The target is a stress responsive alpha/beta barrel protein from Actinomycetes.

Target sequence, possibly a single domain: MISHLAVFRWHDDVDPADVERLCAALATLPAQIPELASYRFGPDLGLRAGNADFGVLAQLPDAAAVATYLDHPAHQDVVRTFTSVMVAQRATVQFVSG

Starting antibody Fv, with VH and VL each numbered sequentially: VH: QVQLTESGPGLVAPSQSLSITCTVSGFSLTDYAMHWVRQPPGKGLEWLVVIYKKGKTYYNSALKSRLSISKDNSKSQVFLKMNSLQTDDTAMYYCARRLSSGYWGQGTTLTVSS VL: DIELTQSPATLSVTPGDSVSLSCRASQSVKRRLHWYQQKSHESPRLLIKYIDQLESGIPSRFSGSGSGTDFTLSINSVETEDFGMYFCQQGNSKQNTFGGGTKLEIK

Computed backbone of the complex, before any changes:
């Protein structure tokens, strides 16, 4: 099992309504991308200073499934519509997980 | 419900200073950026300034020497100050939560005249 | 600073016509291009944000398209309540600009 983790910091002009719409769009992806074993995402809770603003955690069976997810038209539409205009800084990592 | 209401002096003499207040309800100024935009009679919209939720500000470069913006989060108020008023500053002045919500006040008219 | 040029300045149409309004930027604004409607004696109303995202409560006859420097607002089958001014607006964290507007009027 591979975990794909993405962490975002927003531009200053991103507001709660933008984040809500992004969450609604991300919520549609599991039905469209059956390779997703689990899919979790949400805004940072603000528990510590210095945290990023948002996280996405996708779990996939292998590297080919990671590529399928990242290149999937539905995922690319979410990126085009939302994260391309919202994200100021991005960090991503893929790691083996149980 | 989200509401934005501008209030100001209406009529001001040239060379004086303007102070306009935007009072908001239905949301917190700690969550949203606030803008000021003006519209001279019969003309288009001119963006003036933004104050972001954490207090950072950016100004229209042509006007920044005469403008300042501030806010009081606890009173839900945003303040616009403009110095050295000229007759061509005559306009409707709007506050807006524009970039992601589309909420605008009704505006307040400023007339700069002797 | 980025300039936005709207054309035509005035567009005269009959209700039921379909129309396209143009907005051209002096340099790329990427996806940060929005459209507003302003009727006589009213505040501006957001129609479309980020090129093609229809705002809640806006009729589906409005649509947006374009990329980079060239953008279009389309109205399919204009209704009598659609007459008024239309402004494009671009902005990033530091700078915002409105276009000069297109007046949509009854022929």

All structures and binding outcomes here come from computed predictions, and none has been tested by experiment.

What happens when the starting design takes VL Arg32Asn in CDR-L1?

Result: Predicted affinity decreases. The arginine forms a salt bridge with target Asp13 and a hydrogen bond to the backbone of target Val85, linking a loop to a helix. Asparagine is neutral and probably too short to span them, though the variant cannot be placed reliably on the target. The change is dropped.

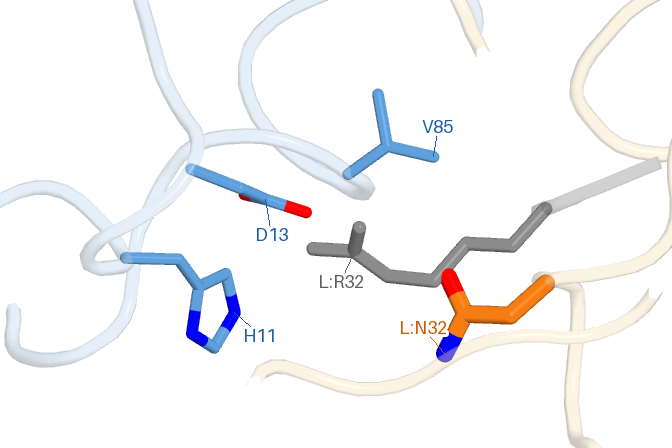
VL Arg32Asn near target His11, Asp13 and Val85, with the old side chain gray, the new one orange and the target's residues blue. Here and below, any dashes link polar atoms that lie close in one sampled model; the description keeps to bonds found in a majority of the models.

How does VL Gln53Leu in CDR-L2 affect binding?

Result: Predicted affinity is about the same. Glutamine rests against target Thr81 and hydrogen-bonds to its backbone. Leucine keeps only the packing, so that bond seems to matter little here. The starting design stays.

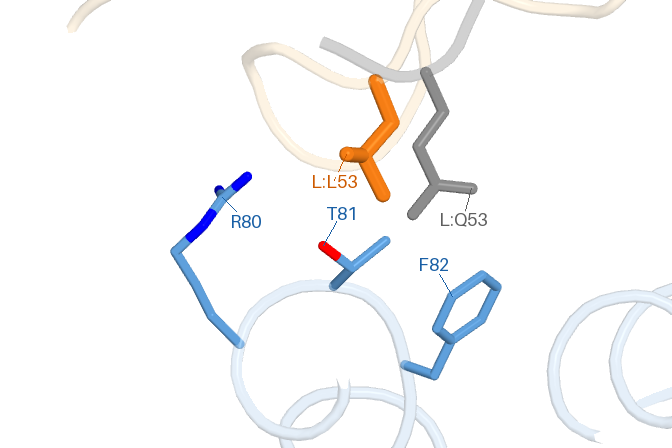
VL Gln53Leu beside target Arg80, Thr81 and Phe82.

What about VH Tyr52Trp in CDR-H2 with VL Ser93Gln in CDR-L3?

Result: The pair is predicted to diminish binding and is discarded. The tyrosine lies against target Asp12 and Asp13, while the serine grazes the same loop from His11 to Asp13. Larger side chains may crowd this loop, but the model gives no dependable pose to check that against.

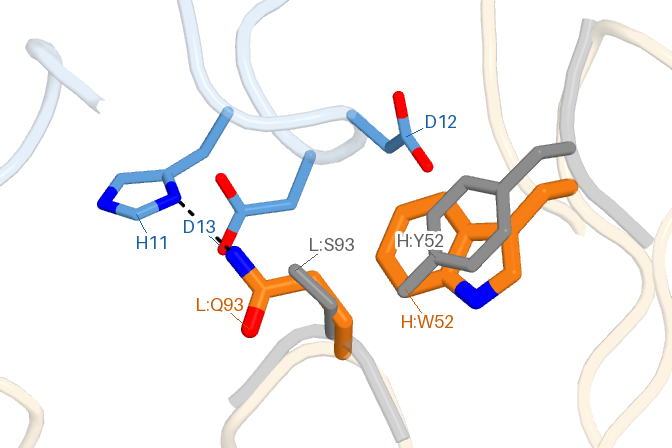
VH Tyr52Trp and VL Ser93Gln with target His11, Asp12 and Asp13.

What follows from VL Tyr50Thr and VL Asp52Gln, both in CDR-L2?

Result: Predicted affinity decreases, and neither is kept. The tyrosine ring covers target Val85, and the aspartate pairs with target Arg80. Threonine offers less nonpolar surface and glutamine has no charge. Either could contribute, but the variant's placement is uncertain.

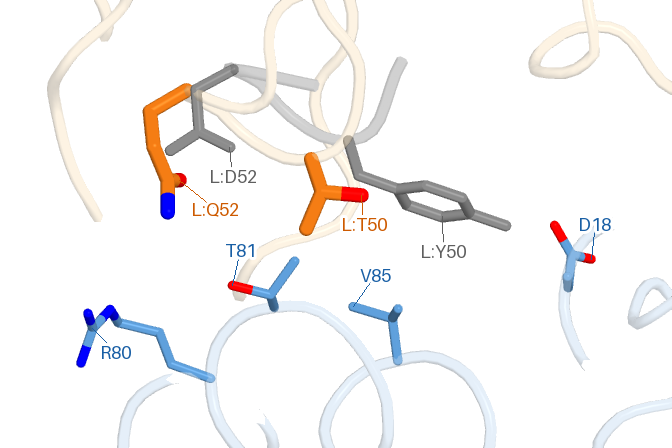
VL Tyr50Thr and VL Asp52Gln with target Asp18, Arg80, Thr81 and Val85.

How does the design respond to VH Ser100Asn, VL Arg32Tyr and VL Asp52Tyr?

Result: Predicted affinity holds roughly level. The salt bridges to target Asp13 and Arg80 go, with VL Tyr52 only brushing Arg80. However, VL Tyr32 hydrogen-bonds to target His11 and leans on Val85, and VL Arg31 gains a hydrogen bond to target Ser84. VH position 100, in CDR-H3, makes no lasting contact either way. The new contacts may offset the losses, so neither salt bridge appears indispensable. The starting design remains the best design so far.

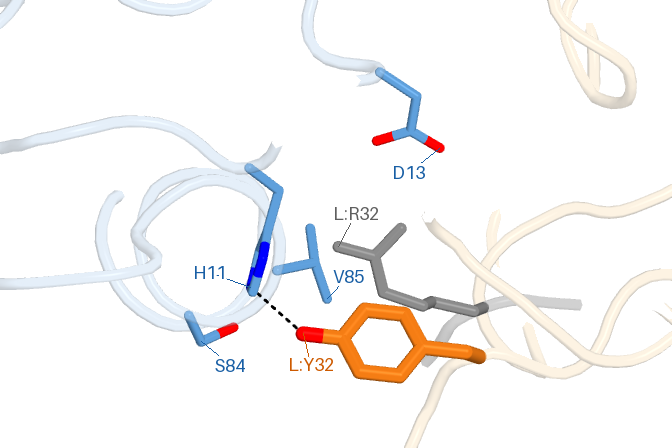
VL Arg32Tyr among target His11, Asp13, Ser84 and Val85.

And if VH Ser100Asn comes with VL Arg31Ile and VL Arg32Lys?

Result: This combination is predicted to diminish binding and is set aside. VL Arg31 hydrogen-bonds to the backbone of target Arg80 and lies against Val85; an isoleucine side chain cannot make that bond. Lysine at VL 32 keeps the charge but lacks arginine's broad hydrogen-bonding group. With no trustworthy pose, these explanations are tentative.

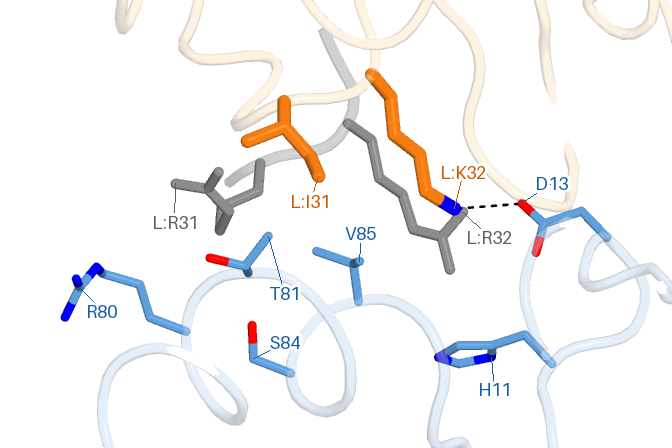
VL Arg31Ile and VL Arg32Lys with target His11, Asp13, Arg80 and Val85.

What do VH Tyr32Ile, VH Ser101Gly and VL Glu55His do together?

Result: Predicted affinity decreases, so all are dropped. VH Tyr32, in CDR-H1, sits against target Asp15 and Pro16. VH Ser101 just reaches Asp15, and VL Glu55 has no regular partner on the target. Losing a flat ring against proline is a plausible cost, but the variant's position is unresolved and the changes cannot be separated.

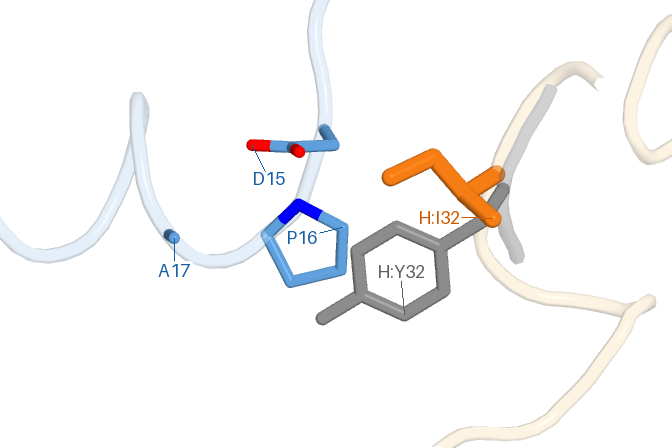
VH Tyr32Ile next to target Asp15, Pro16 and Ala17.

What is the effect of VH Arg98Leu in CDR-H3 with VL Gly91Ser in CDR-L3?

Result: Predicted affinity increases. Neither original residue engages the target consistently, nor does the leucine, and the serine only skims target Asp13. Elsewhere, VH Ser100 settles against target Asp15 and VL Arg32 against target His11, while VL Gln53 loses its packing with target Thr81. The benefit may come from repositioning the binder's loops. Both changes are carried forward.

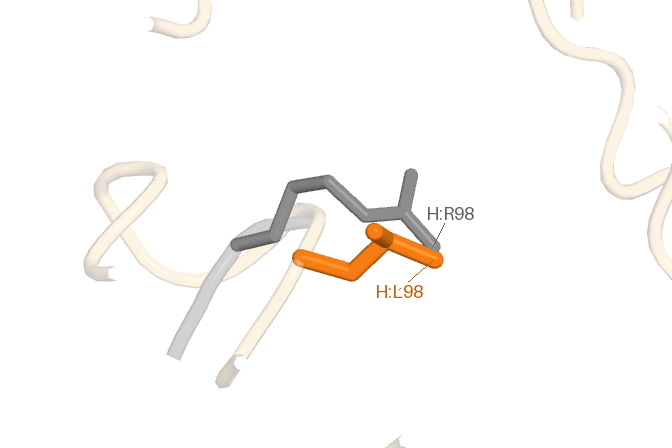
VH Arg98Leu, with no target residue near enough to be drawn.

How does this design fare with VL Arg32Lys and VL Tyr50Met?

Result: The pair is predicted to diminish binding. Lysine keeps the salt bridge to target Asp13 and touches Val85, but loses arginine's backbone hydrogen bond and its contact with target His11. Methionine gives up the tyrosine's hold on Val85. VL Asp52 and VL Gln53 also lose their bonds to target Arg80 and Thr81, suggesting a looser grip on the whole helical patch. Neither change stays.

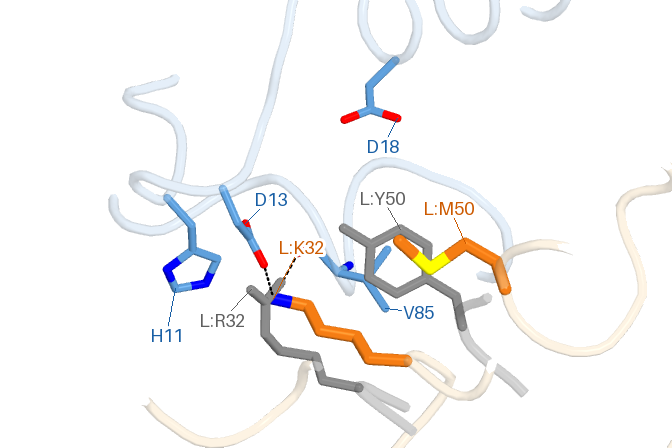
VL Arg32Lys and VL Tyr50Met with target His11, Asp13, Asp18 and Val85.

What comes of VH Ala33Ser in CDR-H1 and VL Lys30Gly in CDR-L1?

Result: Predicted binding is essentially unchanged. The new serine comes just within reach of target Asp12, VL position 30 has no stable contact in either form, and VL Arg32 slips off target His11. These positions seem peripheral, and the best design so far stands.

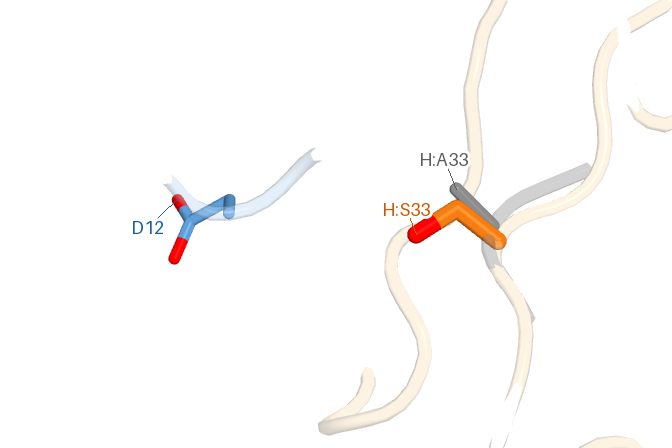
VH Ala33Ser near target Asp12.

What if VH Tyr58Ser, VL Ile51Ala and VL Asn96Tyr are combined?

Result: Together they are predicted to boost binding. None of the old residues holds on to the target, and of the new ones only VL Tyr96, in CDR-L3, lightly meets target Asp13. Nearby, VL Lys94 gains a salt bridge with target Asp12, while VH Tyr52 loses contact with Asp13. Better charge pairing with this acidic loop may help, though no single change can be credited. All three are kept.

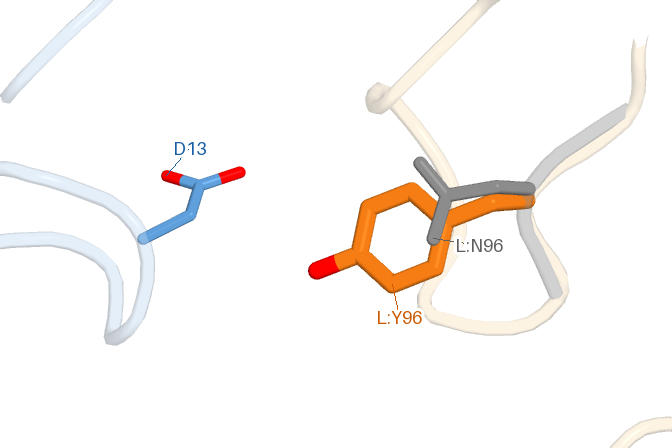
VL Asn96Tyr beside target Asp13.

What does VL Leu33Phe in CDR-L1 do on its own?

Result: Predicted affinity increases. Neither side chain makes sustained contact with the target, but VH Tyr52 regains its packing against target Asp13. The larger ring may adjust the binder's interior beneath VL Arg31 and VL Arg32, although the contacts do not establish this. The variant becomes the best design so far.

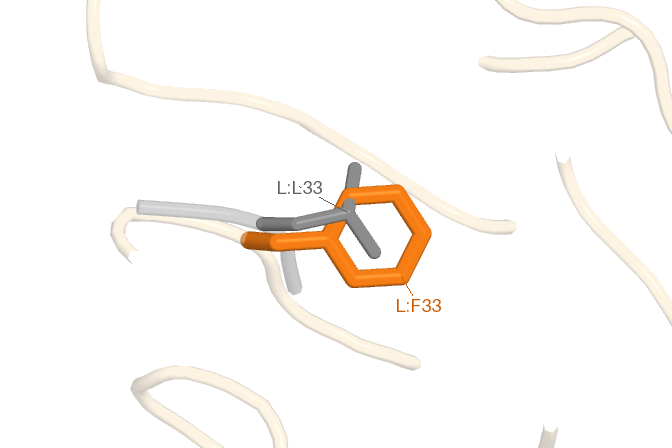
VL Leu33Phe, with no target residue in drawing range.

How do VH Lys56Asn in CDR-H2 and VL Lys49Leu in the framework compare?

Result: There is little difference in predicted affinity. At VH 56, a salt bridge with target Asp12 becomes a hydrogen bond. VL Lys49 pairs with target Asp18 but also sits near the positive Arg21, whereas leucine hardly reaches either. Lost attraction and relieved repulsion may cancel out. Both lysines stay.

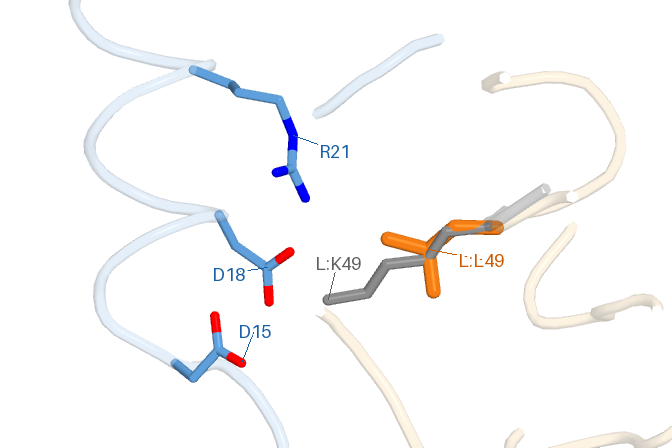
VL Lys49Leu with target Asp15, Asp18 and Arg21.

What happens with VH Leu99Gly in CDR-H3 and VL Glu55Gln in CDR-L2?

Result: The pair is predicted to boost binding. Glycine gives up leucine's contact with target Asp13, and VL position 55 remains without a steady partner. Yet VH Ser100 gains a hydrogen bond to target Asp18, VH Ser101 gains one to Asp15, and VH Asp31 rests on target Pro16, while VL Lys49 loses its salt bridge to Asp18. Glycine may let the loop bring its serines into place, and removing a negative charge may suit this acidic surface. Both changes are adopted.

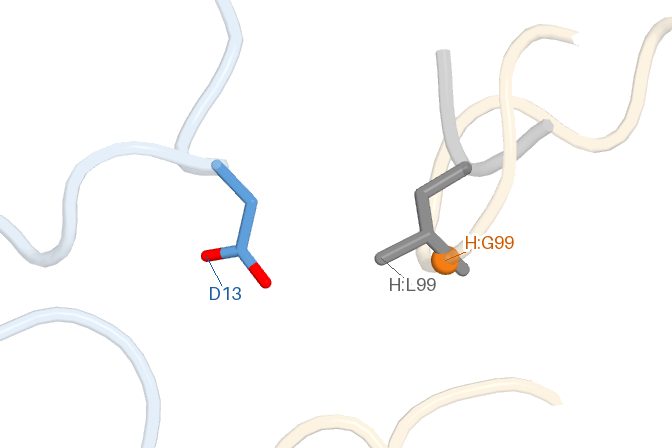
VH Leu99Gly near target Asp13.

What is the outcome of VH Tyr32Phe with VL Tyr50Thr?

Result: Predicted affinity decreases. Phenylalanine still lies against target Asp15 and Pro16, and threonine still meets Val85. VH Lys53 loses its hydrogen bond to the backbone of target Val14, while VL Tyr96 gains one to target Asp13. These shifts do not clearly explain the decline, though every variant replacing VL Tyr50 has fared worse, hinting that its broad ring matters. Both tyrosines are retained.

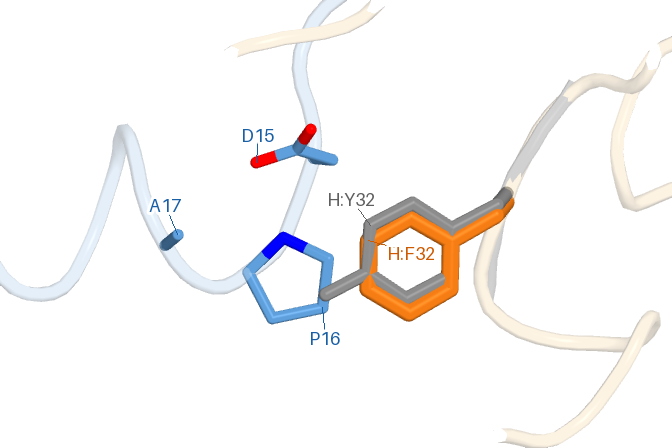
VH Tyr32Phe against target Asp15, Pro16 and Ala17.

What about VL Gln55Asn in CDR-L2 with VL Gln95Glu in CDR-L3?

Result: Predicted affinity stays about where it was. Neither position has a persistent target contact before or after. VL Tyr96 gains a hydrogen bond to target Asp13 as VL Lys94 loses its salt bridge with Asp12, perhaps an even trade. The changes are not carried forward.

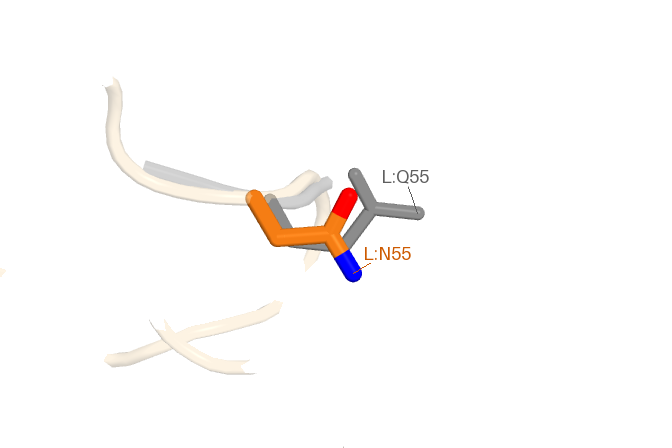
VL Gln55Asn, with no target residue close enough to show.

How does the design respond to VH Ser100Arg and VL Arg31Glu?

Result: Predicted affinity decreases sharply. VH Ser100 hydrogen-bonds to target Asp15 and Asp18; arginine forms a salt bridge with Asp18 but brings positive charge close to target Arg21. VL Arg31 bonds to target Ser84 and the Arg80 backbone and lies against Arg80 and Val85, whereas glutamate only grazes Ser84 and Val85. The hydrogen bonds from VH Ser101 to target Asp15 and from VL Gln53 to target Arg21 also vanish. A new salt bridge apparently cannot repay these losses, and both changes are dropped.

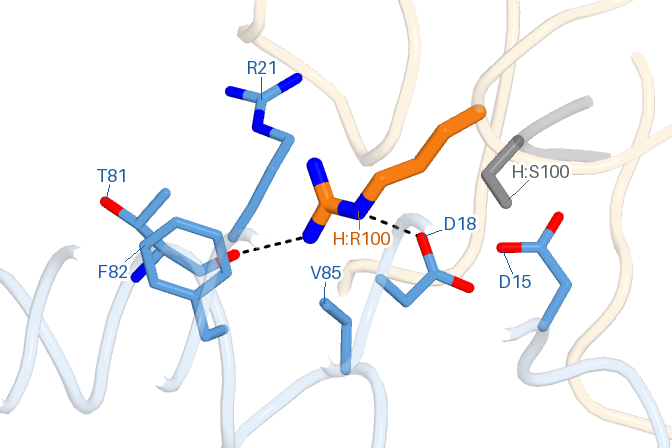
VH Ser100Arg with target Asp15, Asp18, Arg21, Thr81 and Val85.

The best design overall carries VH Tyr58Ser, Arg98Leu and Leu99Gly, and VL Leu33Phe, Ile51Ala, Glu55Gln, Gly91Ser and Asn96Tyr. Its interface is modelled with confidence, and its predicted binding is far better than that of the starting design.

Final sequence: VH: QVQLTESGPGLVAPSQSLSITCTVSGFSLTDYAMHWVRQPPGKGLEWLVVIYKKGKTSYNSALKSRLSISKDNSKSQVFLKMNSLQTDDTAMYYCARLGSSGYWGQGTTLTVSS VL: DIELTQSPATLSVTPGDSVSLSCRASQSVKRRFHWYQQKSHESPRLLIKYADQLQSGIPSRFSGSGSGTDFTLSINSVETEDFGMYFCQQSNSKQYTFGGGTKLEIK

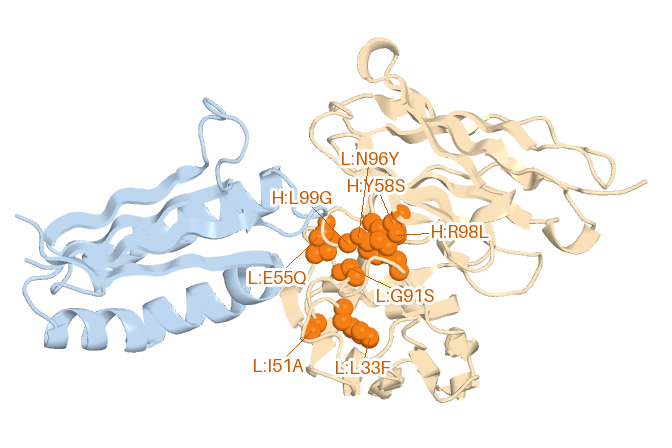
The whole final complex, with the target pale blue, the binder pale orange and the side chains that differ from the start as orange spheres.

Along the target's acidic stretch, the predictions favor positive charges and hydrogen-bond donors. VH Lys56 and VL Lys94 pair with target Asp12, VL Arg32 with Asp13, and VH Lys53 bonds to the Val14 backbone. Small polar side chains at VH 100 and 101 suit target Asp15 and Asp18, while the rings of VH Tyr32 and VH Tyr52 cover target Pro16 and Asp12 respectively.

On the helical patch from target Arg80 to Val85, the predictions favor side chains that both pack and hydrogen-bond, as VL Arg31 and VL Arg32 do, alongside the ring of VL Tyr50 on Val85. VL Asp52 and VL Gln53 add polar contacts to target Arg80 and Thr81 but appear more replaceable.

The predictions argue against asparagine at VL 32. Less firmly, because these changes came in combinations, they disfavor lysine there, replacing VL Arg31, VL Tyr50 or VH Tyr32, enlarging VH Tyr52 and VL Ser93 together, and adding a bulky positive group near target Arg21. Every predicted gain comes from keeping the main contact residues and changing the positions around and behind them.